Shaping a nanobody to the surface of a SUEL-type lectin domain

A surface built from strands and loops, with nonpolar and charged side chains close together, poses a problem of compensation: a binder must repay the cost of removing water from the polar groups it covers while fitting the shape beneath. The target here is a SUEL-type lectin domain-containing protein from Poeciliinae, and the binder is a nanobody. All structures and binding effects are model predictions, so experiments might show something different.

Target sequence: SSPTIRSVVACEESMAGLVCAENEPITVISATYGRSDQTTCSNGIPDDQTKNTDCAMKTNLVVQRIRRCEGQFLCPVFVSSSVFGDPCVGTYKYLEVKYICECE

Starting nanobody: QVQLQESGGGLVQAGGSLRLSCAASGRTFDEDAMGWFRQAPGKEREFVTAIFSSGIVFNYADSVKGRFTISRDNAKNTAYLQMNSLKPEDTAVYYCAGLNFSDEPKPNFVSYWGQGTQVTVSS

Predicted structure:
């Protein structure tokens, strides 16, 4: 059957955990760190920290850190501007990873 | 060598609760995380959840989100799995595991396995 794209979103200072079954290794489709809408990771966050939705980092560093998960079945990723750099100071950010779990 | 001992399993009715414990003994606790896997009859062992020594939760399997909660007591080298709103589908042997994620070149990141404790949820 067609592989189902999975998505994980983890807010600033939390853990993004990619999870597949043991015989279905991870393949990363995309990874973005920043903010592209006002509602994701917004509960309890002041409006002035969620207004900037033109905040994204698409660097080799972000993608390369997430691609270390490829071939594994469980992969933790800590989400922080200390890991990825800060594309927009003052904006509350999140990591979004899209991946598949596919039998080989 | 490290030994992991599970406890708290048993028979419970659907909708009920159980709390599993996993105590580590033998040597200094130094793995990145402690976690829980489960294996139902006729199925492959699946990841349930894990918690780092920092207290950060790795993740929960989709099938248990909102119902199971992992915690740990670092002074006792013990991890706990609070299982609420149990369903017959949760019936399995639950294994505690010590996990190391850094620099693992293979998909096998479990350093230590417990012996397992049976959880049976009757309808």

Each chain is numbered sequentially, without an antibody numbering scheme. Every design is made from the current lead and compared with it. The first lead is the starting nanobody, which has no reliable placement on the target, so its residues have no assignable contacts.

The first design makes the swap Asn59Asp in CDR2. Computed binding goes down. The added negative charge brings no defined pose, and the swap is dropped.

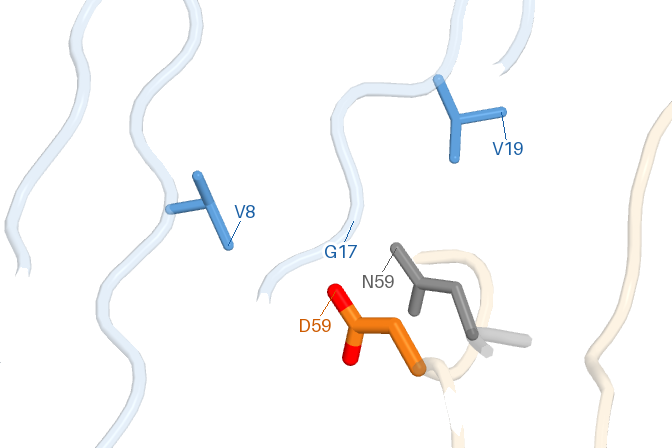
Asn59Asp beside target Val8, Gly17 and Val19, with the old side chain gray, the new one orange and target residues blue. The close-ups each come from a single predicted structure, whose polar contacts are dashed; the text follows the consensus of the predictions, so the two can differ.

In CDR3, Phe101Tyr adds a hydroxyl to an aromatic ring. This is computed to be unfavorable, and the placement remains too uncertain to suggest why.

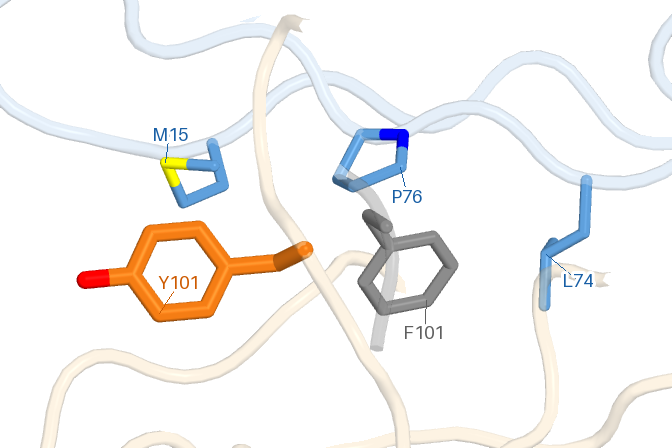
Phe101Tyr with target Met15, Leu74 and Pro76.

Phe58His and Asn59Ser put a more polar ring and a shorter side chain into CDR2. The pair is predicted to destabilize the complex. Neither new residue has dependable contacts.

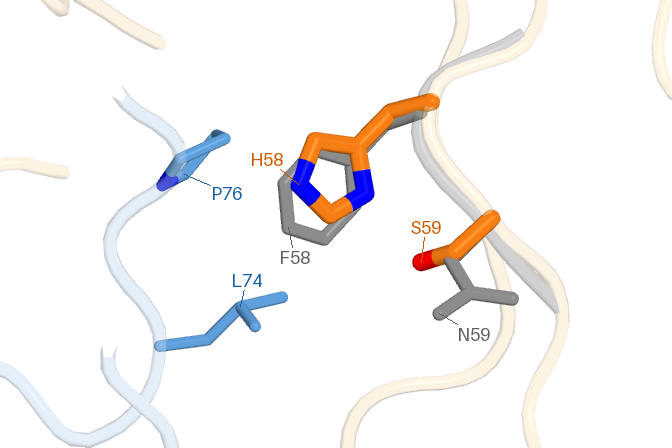
Phe58His and Asn59Ser with target Leu74 and Pro76, the old binder overlaid on the new pose.

The next design trims CDR2 with Ile56Val and enlarges a CDR3 ring with Phe109Trp. It is predicted to be damaging, and the pose stays unresolved.

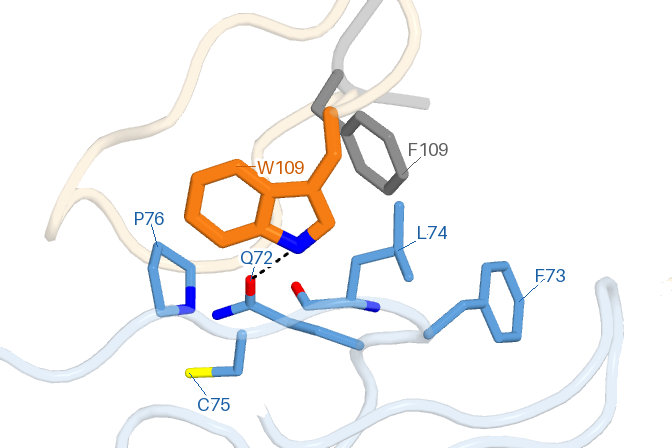
Phe109Trp with target residues Gln72 to Pro76.

Phe101Arg replaces a CDR3 ring with a flexible, positively charged chain. Computed binding falls, with no trustworthy contacts to explain the loss.

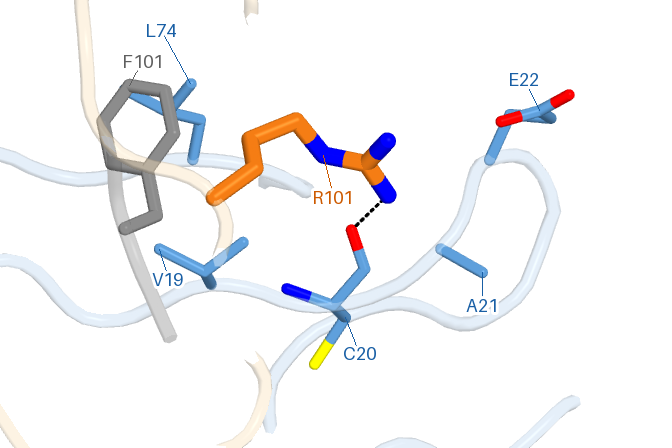
Phe101Arg with target Val19, Glu22 and Leu74, the old binder overlaid on the new pose.

Ile56Val and Phe58Leu shrink two CDR2 side chains, while Glu104Tyr removes a charge from CDR3. The combination is computed to be unfavorable, and the nanobody still lacks a settled position.

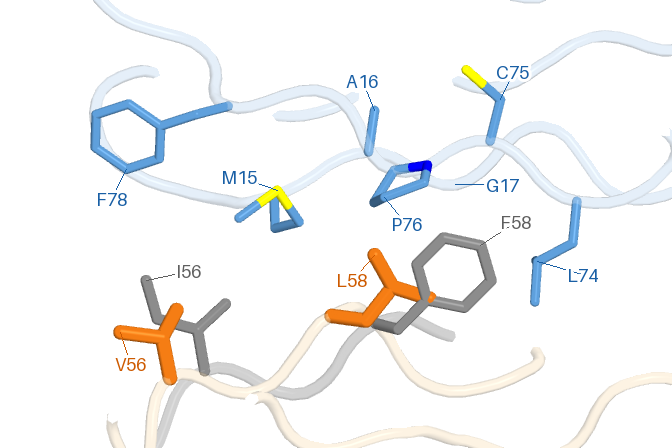
Phe58Leu and Ile56Val with target Met15, Gly17, Pro76 and Phe78.

Phe52Ile in CDR2 and Pro107Leu in CDR3 both introduce branched aliphatic side chains. Together they are predicted to destabilize the complex, whose geometry remains uncertain.

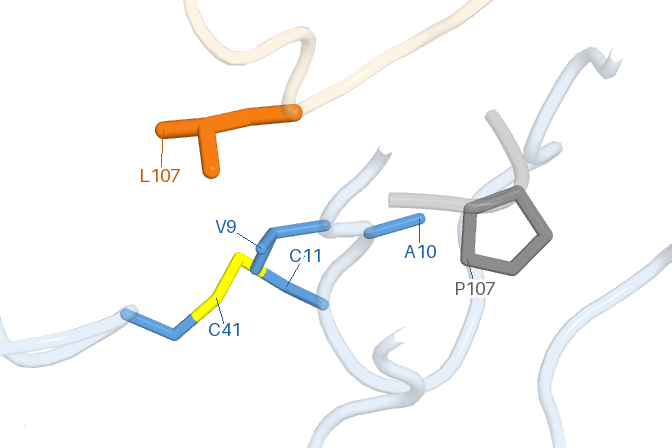
Pro107Leu with target Val9, Ala10, Cys11 and Cys41, the old binder overlaid on the new pose.

Another design joins Ile56Ala in CDR2 to Phe101Tyr and Pro107Trp in CDR3. Computed binding declines. The extra aromatic surface finds no definite partner.

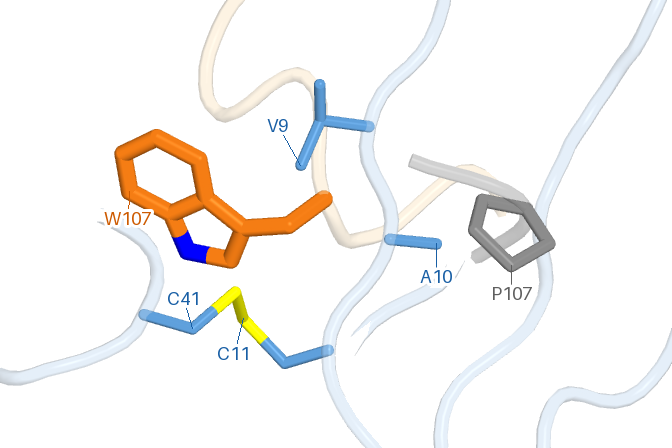
Pro107Trp with target Val9, Ala10, Cys11 and Cys41, the old binder overlaid on the new pose.

Asn59Asp and Phe101Tyr are then combined. Like each swap alone, the pair is predicted to be damaging and yields no reliable pose. The starting nanobody remains the current lead.

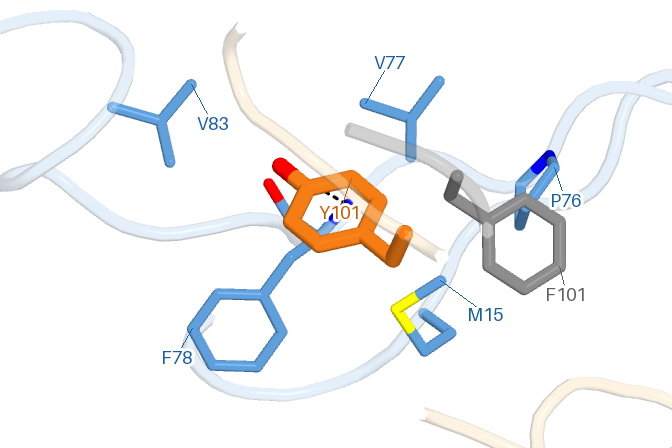
Phe101Tyr with target Met15, Pro76 and Phe78, the old binder overlaid on the new pose.

Phe29Ser in CDR1 comes with Pro107Arg and Phe109Pro in CDR3. Computed binding goes up sharply, and this design becomes the current lead. A defined pose now appears. Binder Arg107 rests against target Pro25, forms a salt bridge with target Glu104, and shares a backbone-to-backbone hydrogen bond with target Phe73. Binder Pro109 lies on target Phe73 and Leu74, while Ser29 makes no lasting contact. Moving the rigid proline may reshape CDR3 to suit this edge of the target, although no swap can be credited alone.

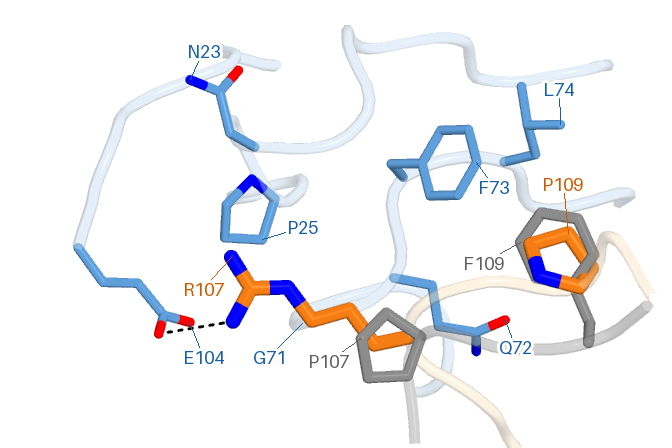
Pro107Arg and Phe109Pro with target Pro25, Phe73, Leu74 and Glu104.

Leu99Ser changes a CDR3 residue that only grazes target Leu74. It is predicted to be severely damaging. The serine hydrogen-bonds to the backbone of target Leu74 and contacts both that residue and Pro76, but the pose shifts. Despite some new contacts elsewhere, binder Phe47 leaves target Leu74, and binder Asn59 loses target Gly17 and Val19. The leucine's bulk may support the loop in a way that a hydrogen bond cannot replace.

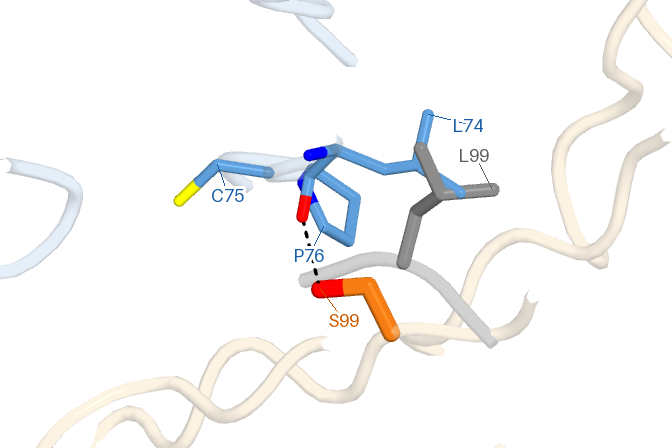
Leu99Ser with target Leu74, Cys75 and Pro76, the old binder overlaid on the new pose.

Glu104Arg reverses the charge of a binder CDR3 residue that has no persistent target contact. The swap is predicted to be tolerated, with binding essentially unchanged, and the current lead keeps its glutamate. The arginine also finds no partner, which probably explains the indifference, although framework Phe37 loses contact with target Phe73.

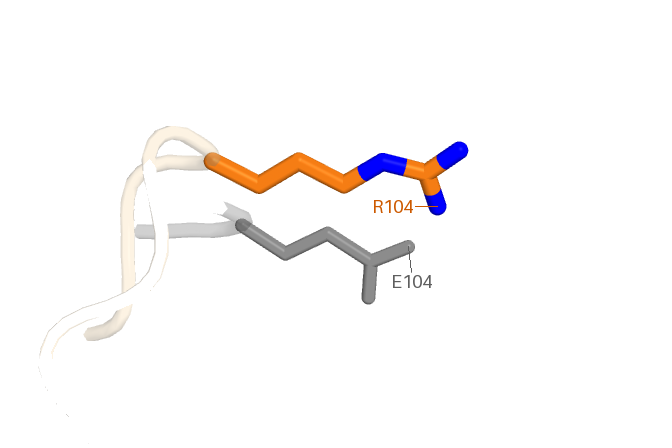
Binder Glu104Arg, with no target residue near enough to draw.

Val57Leu lengthens a CDR2 side chain that brushes target Met15. It is predicted to be advantageous and is carried forward. The leucine still touches Met15 only lightly, while target Glu22 trades a salt bridge with binder Arg45 for a hydrogen bond with binder Asn108. These contacts do not clearly explain the gain.

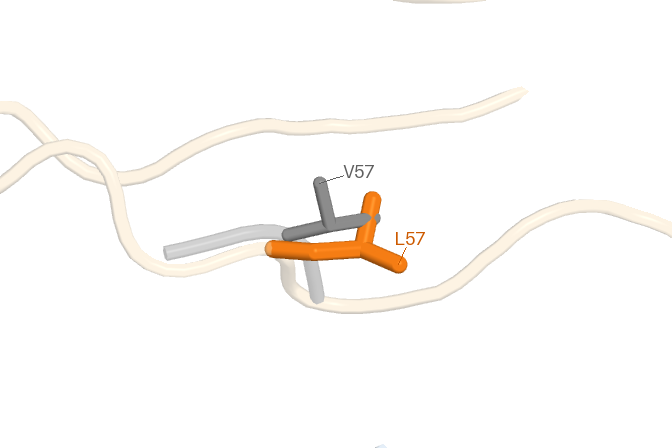
Val57Leu, with no target residue near enough to draw.

Phe52Tyr alters a CDR2 ring that sits against target Met15 and Pro76. Computed binding goes down. The tyrosine keeps Met15 but loses Pro76, and the bond between binder Asn108 and target Glu22 disappears. A hydroxyl is probably hard to accommodate against these nonpolar side chains, which offer it little in place of water.

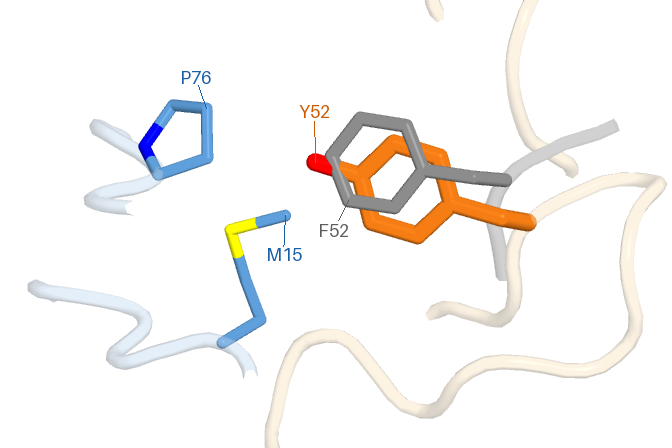
Phe52Tyr with target Met15 and Pro76.

Asn108Asp and Pro109Glu add two acids to CDR3. In the current lead, Asn108 bonds to target Glu22 and touches Phe73, while Pro109 covers target Phe73 and Leu74. The design is computed to be unfavorable. Asp108 has no stable contact, whereas Glu109 lies along target Gln72, Phe73 and Leu74 and bonds to the Phe73 backbone. Other contacts form, but binder Arg107 loses its own backbone bond to Phe73. Repulsion from target Glu22 and loss of the proline's rigidity are plausible causes that this design cannot separate.

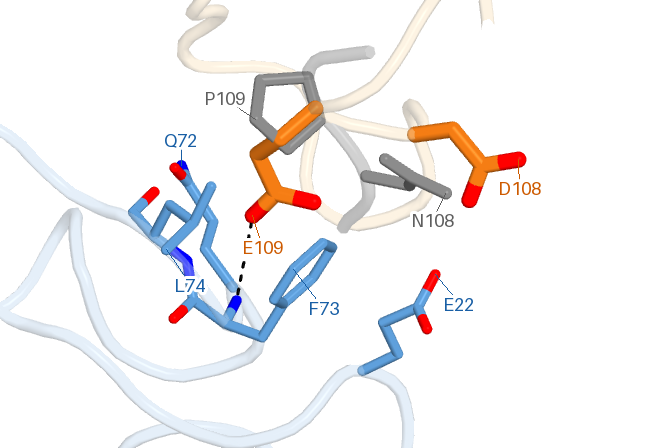
Pro109Glu and Asn108Asp with target Glu22, Gln72, Phe73 and Leu74.

Phe58Glu, Phe101Met and Asn108Phe are made together. Binder Phe58 spans target Gly17, Val19, Leu74, Cys75 and Pro76; Phe101 meets target Leu74 and Pro76; and Asn108 engages target Glu22 and Phe73. The set is predicted to destabilize the complex greatly, and no reliable pose survives. Placing a carboxylate on a nonpolar patch is a likely cost, though the other swaps may share the blame.

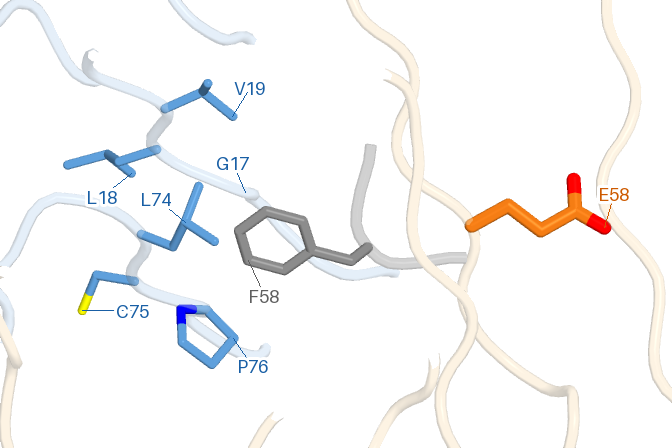
Phe58Glu with target Gly17, Val19, Leu74 and Pro76, the variant overlaid on the earlier design's pose.

Asn59Phe replaces a residue that bonds to the backbone of target Gly17 and touches Val19, while Pro105Ser changes a CDR3 position with no regular contact. The pair is predicted to stabilize the complex and gives the new current lead. Phe59 covers target Gly17, Val19 and Pro76, and Ser105 stays unengaged. The pose shifts: binder Phe58 withdraws from target Gly17, Val19 and Leu74, Leu57 settles onto target Ser14 and Met15, and Phe37 reaches target Leu74. The new ring appears to take over much of its neighbor's role, but a more flexible CDR3 may also contribute.

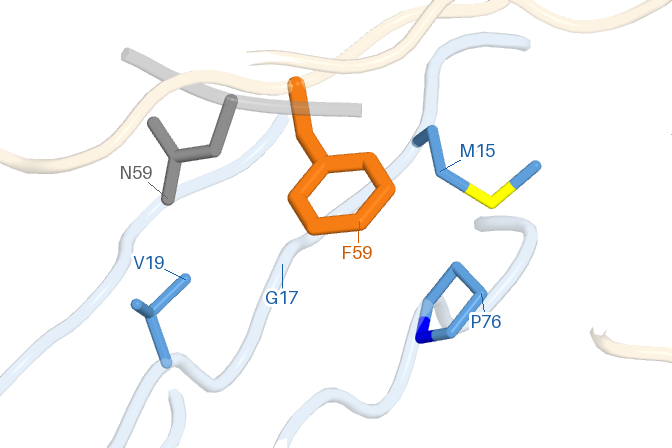
Asn59Phe with target Met15, Gly17, Val19 and Pro76.

Leu57Asp, Phe58Leu and Arg107Glu change CDR2 and CDR3 together. Beforehand, Leu57 contacts target Ser14, Met15 and Phe78, and Phe58 skims Met15. Arg107 bonds to the backbone of target Gly71, lies on Phe73 and pairs with target Glu104. Computed binding drops steeply. Asp57 retains only Met15, Leu58 still skims it, and Glu107 makes only glancing contacts. Binder Asn108 and Pro109 gain target Phe73, but binder Glu104 loses its backbone bond to target Gln72. Reduced nonpolar packing and the replacement of a salt bridge by like charges probably both matter, though neither is isolated.

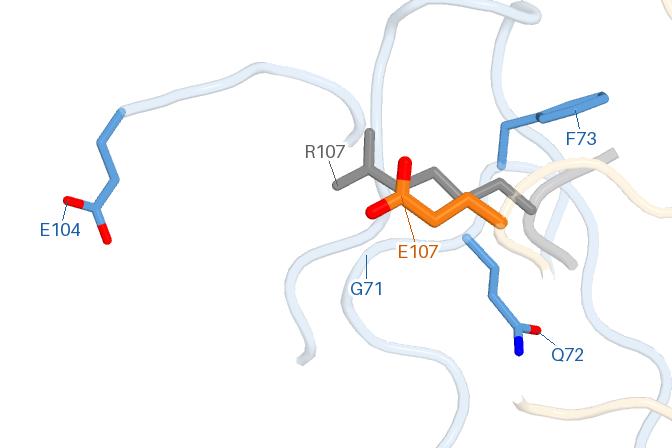
Arg107Glu with target Gly71, Gln72, Phe73 and Glu104.

The best design overall carries Phe29Ser, Val57Leu, Asn59Phe, Pro105Ser, Pro107Arg and Phe109Pro. Its computed binding is far better than that of the starting nanobody, and its interface is predicted with confidence.

Final nanobody: QVQLQESGGGLVQAGGSLRLSCAASGRTSDEDAMGWFRQAPGKEREFVTAIFSSGILFFYADSVKGRFTISRDNAKNTAYLQMNSLKPEDTAVYYCAGLNFSDESKRNPVSYWGQGTQVTVSS

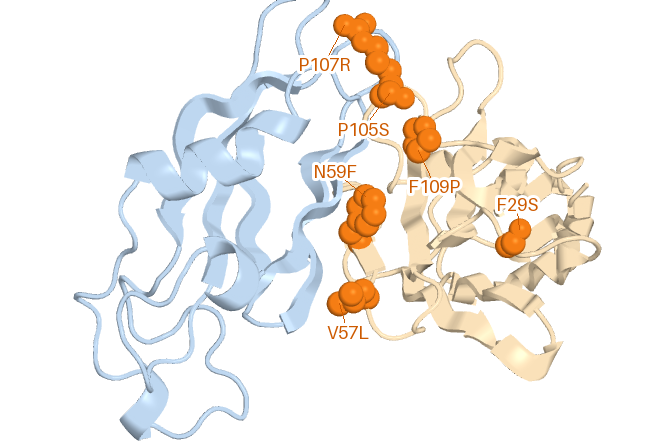
The final complex, with the target pale blue, the binder pale orange and side chains that differ from the start as orange spheres.

The predictions favor a binder that covers target Met15, Val19, Leu74, Pro76 and Phe78 with nonpolar side chains. Phenylalanines at binder positions 52, 59 and 101 supply much of this cover, helped by leucine at 57, proline at 109, and framework Phe37 and Phe47. Complementary charges suit the rim, where binder Arg107 pairs with target Glu104 and binder Glu104 with target Arg68, although reversing the charge at binder position 104 is neutral in an earlier pose. The predictions also favor keeping leucine at 99 despite its slight direct contact. They disfavor a hydroxyl on the ring at 52, as well as designs that bring acids to positions 57, 58 or 107 to 109, with the caution that those acids are tested only alongside other swaps.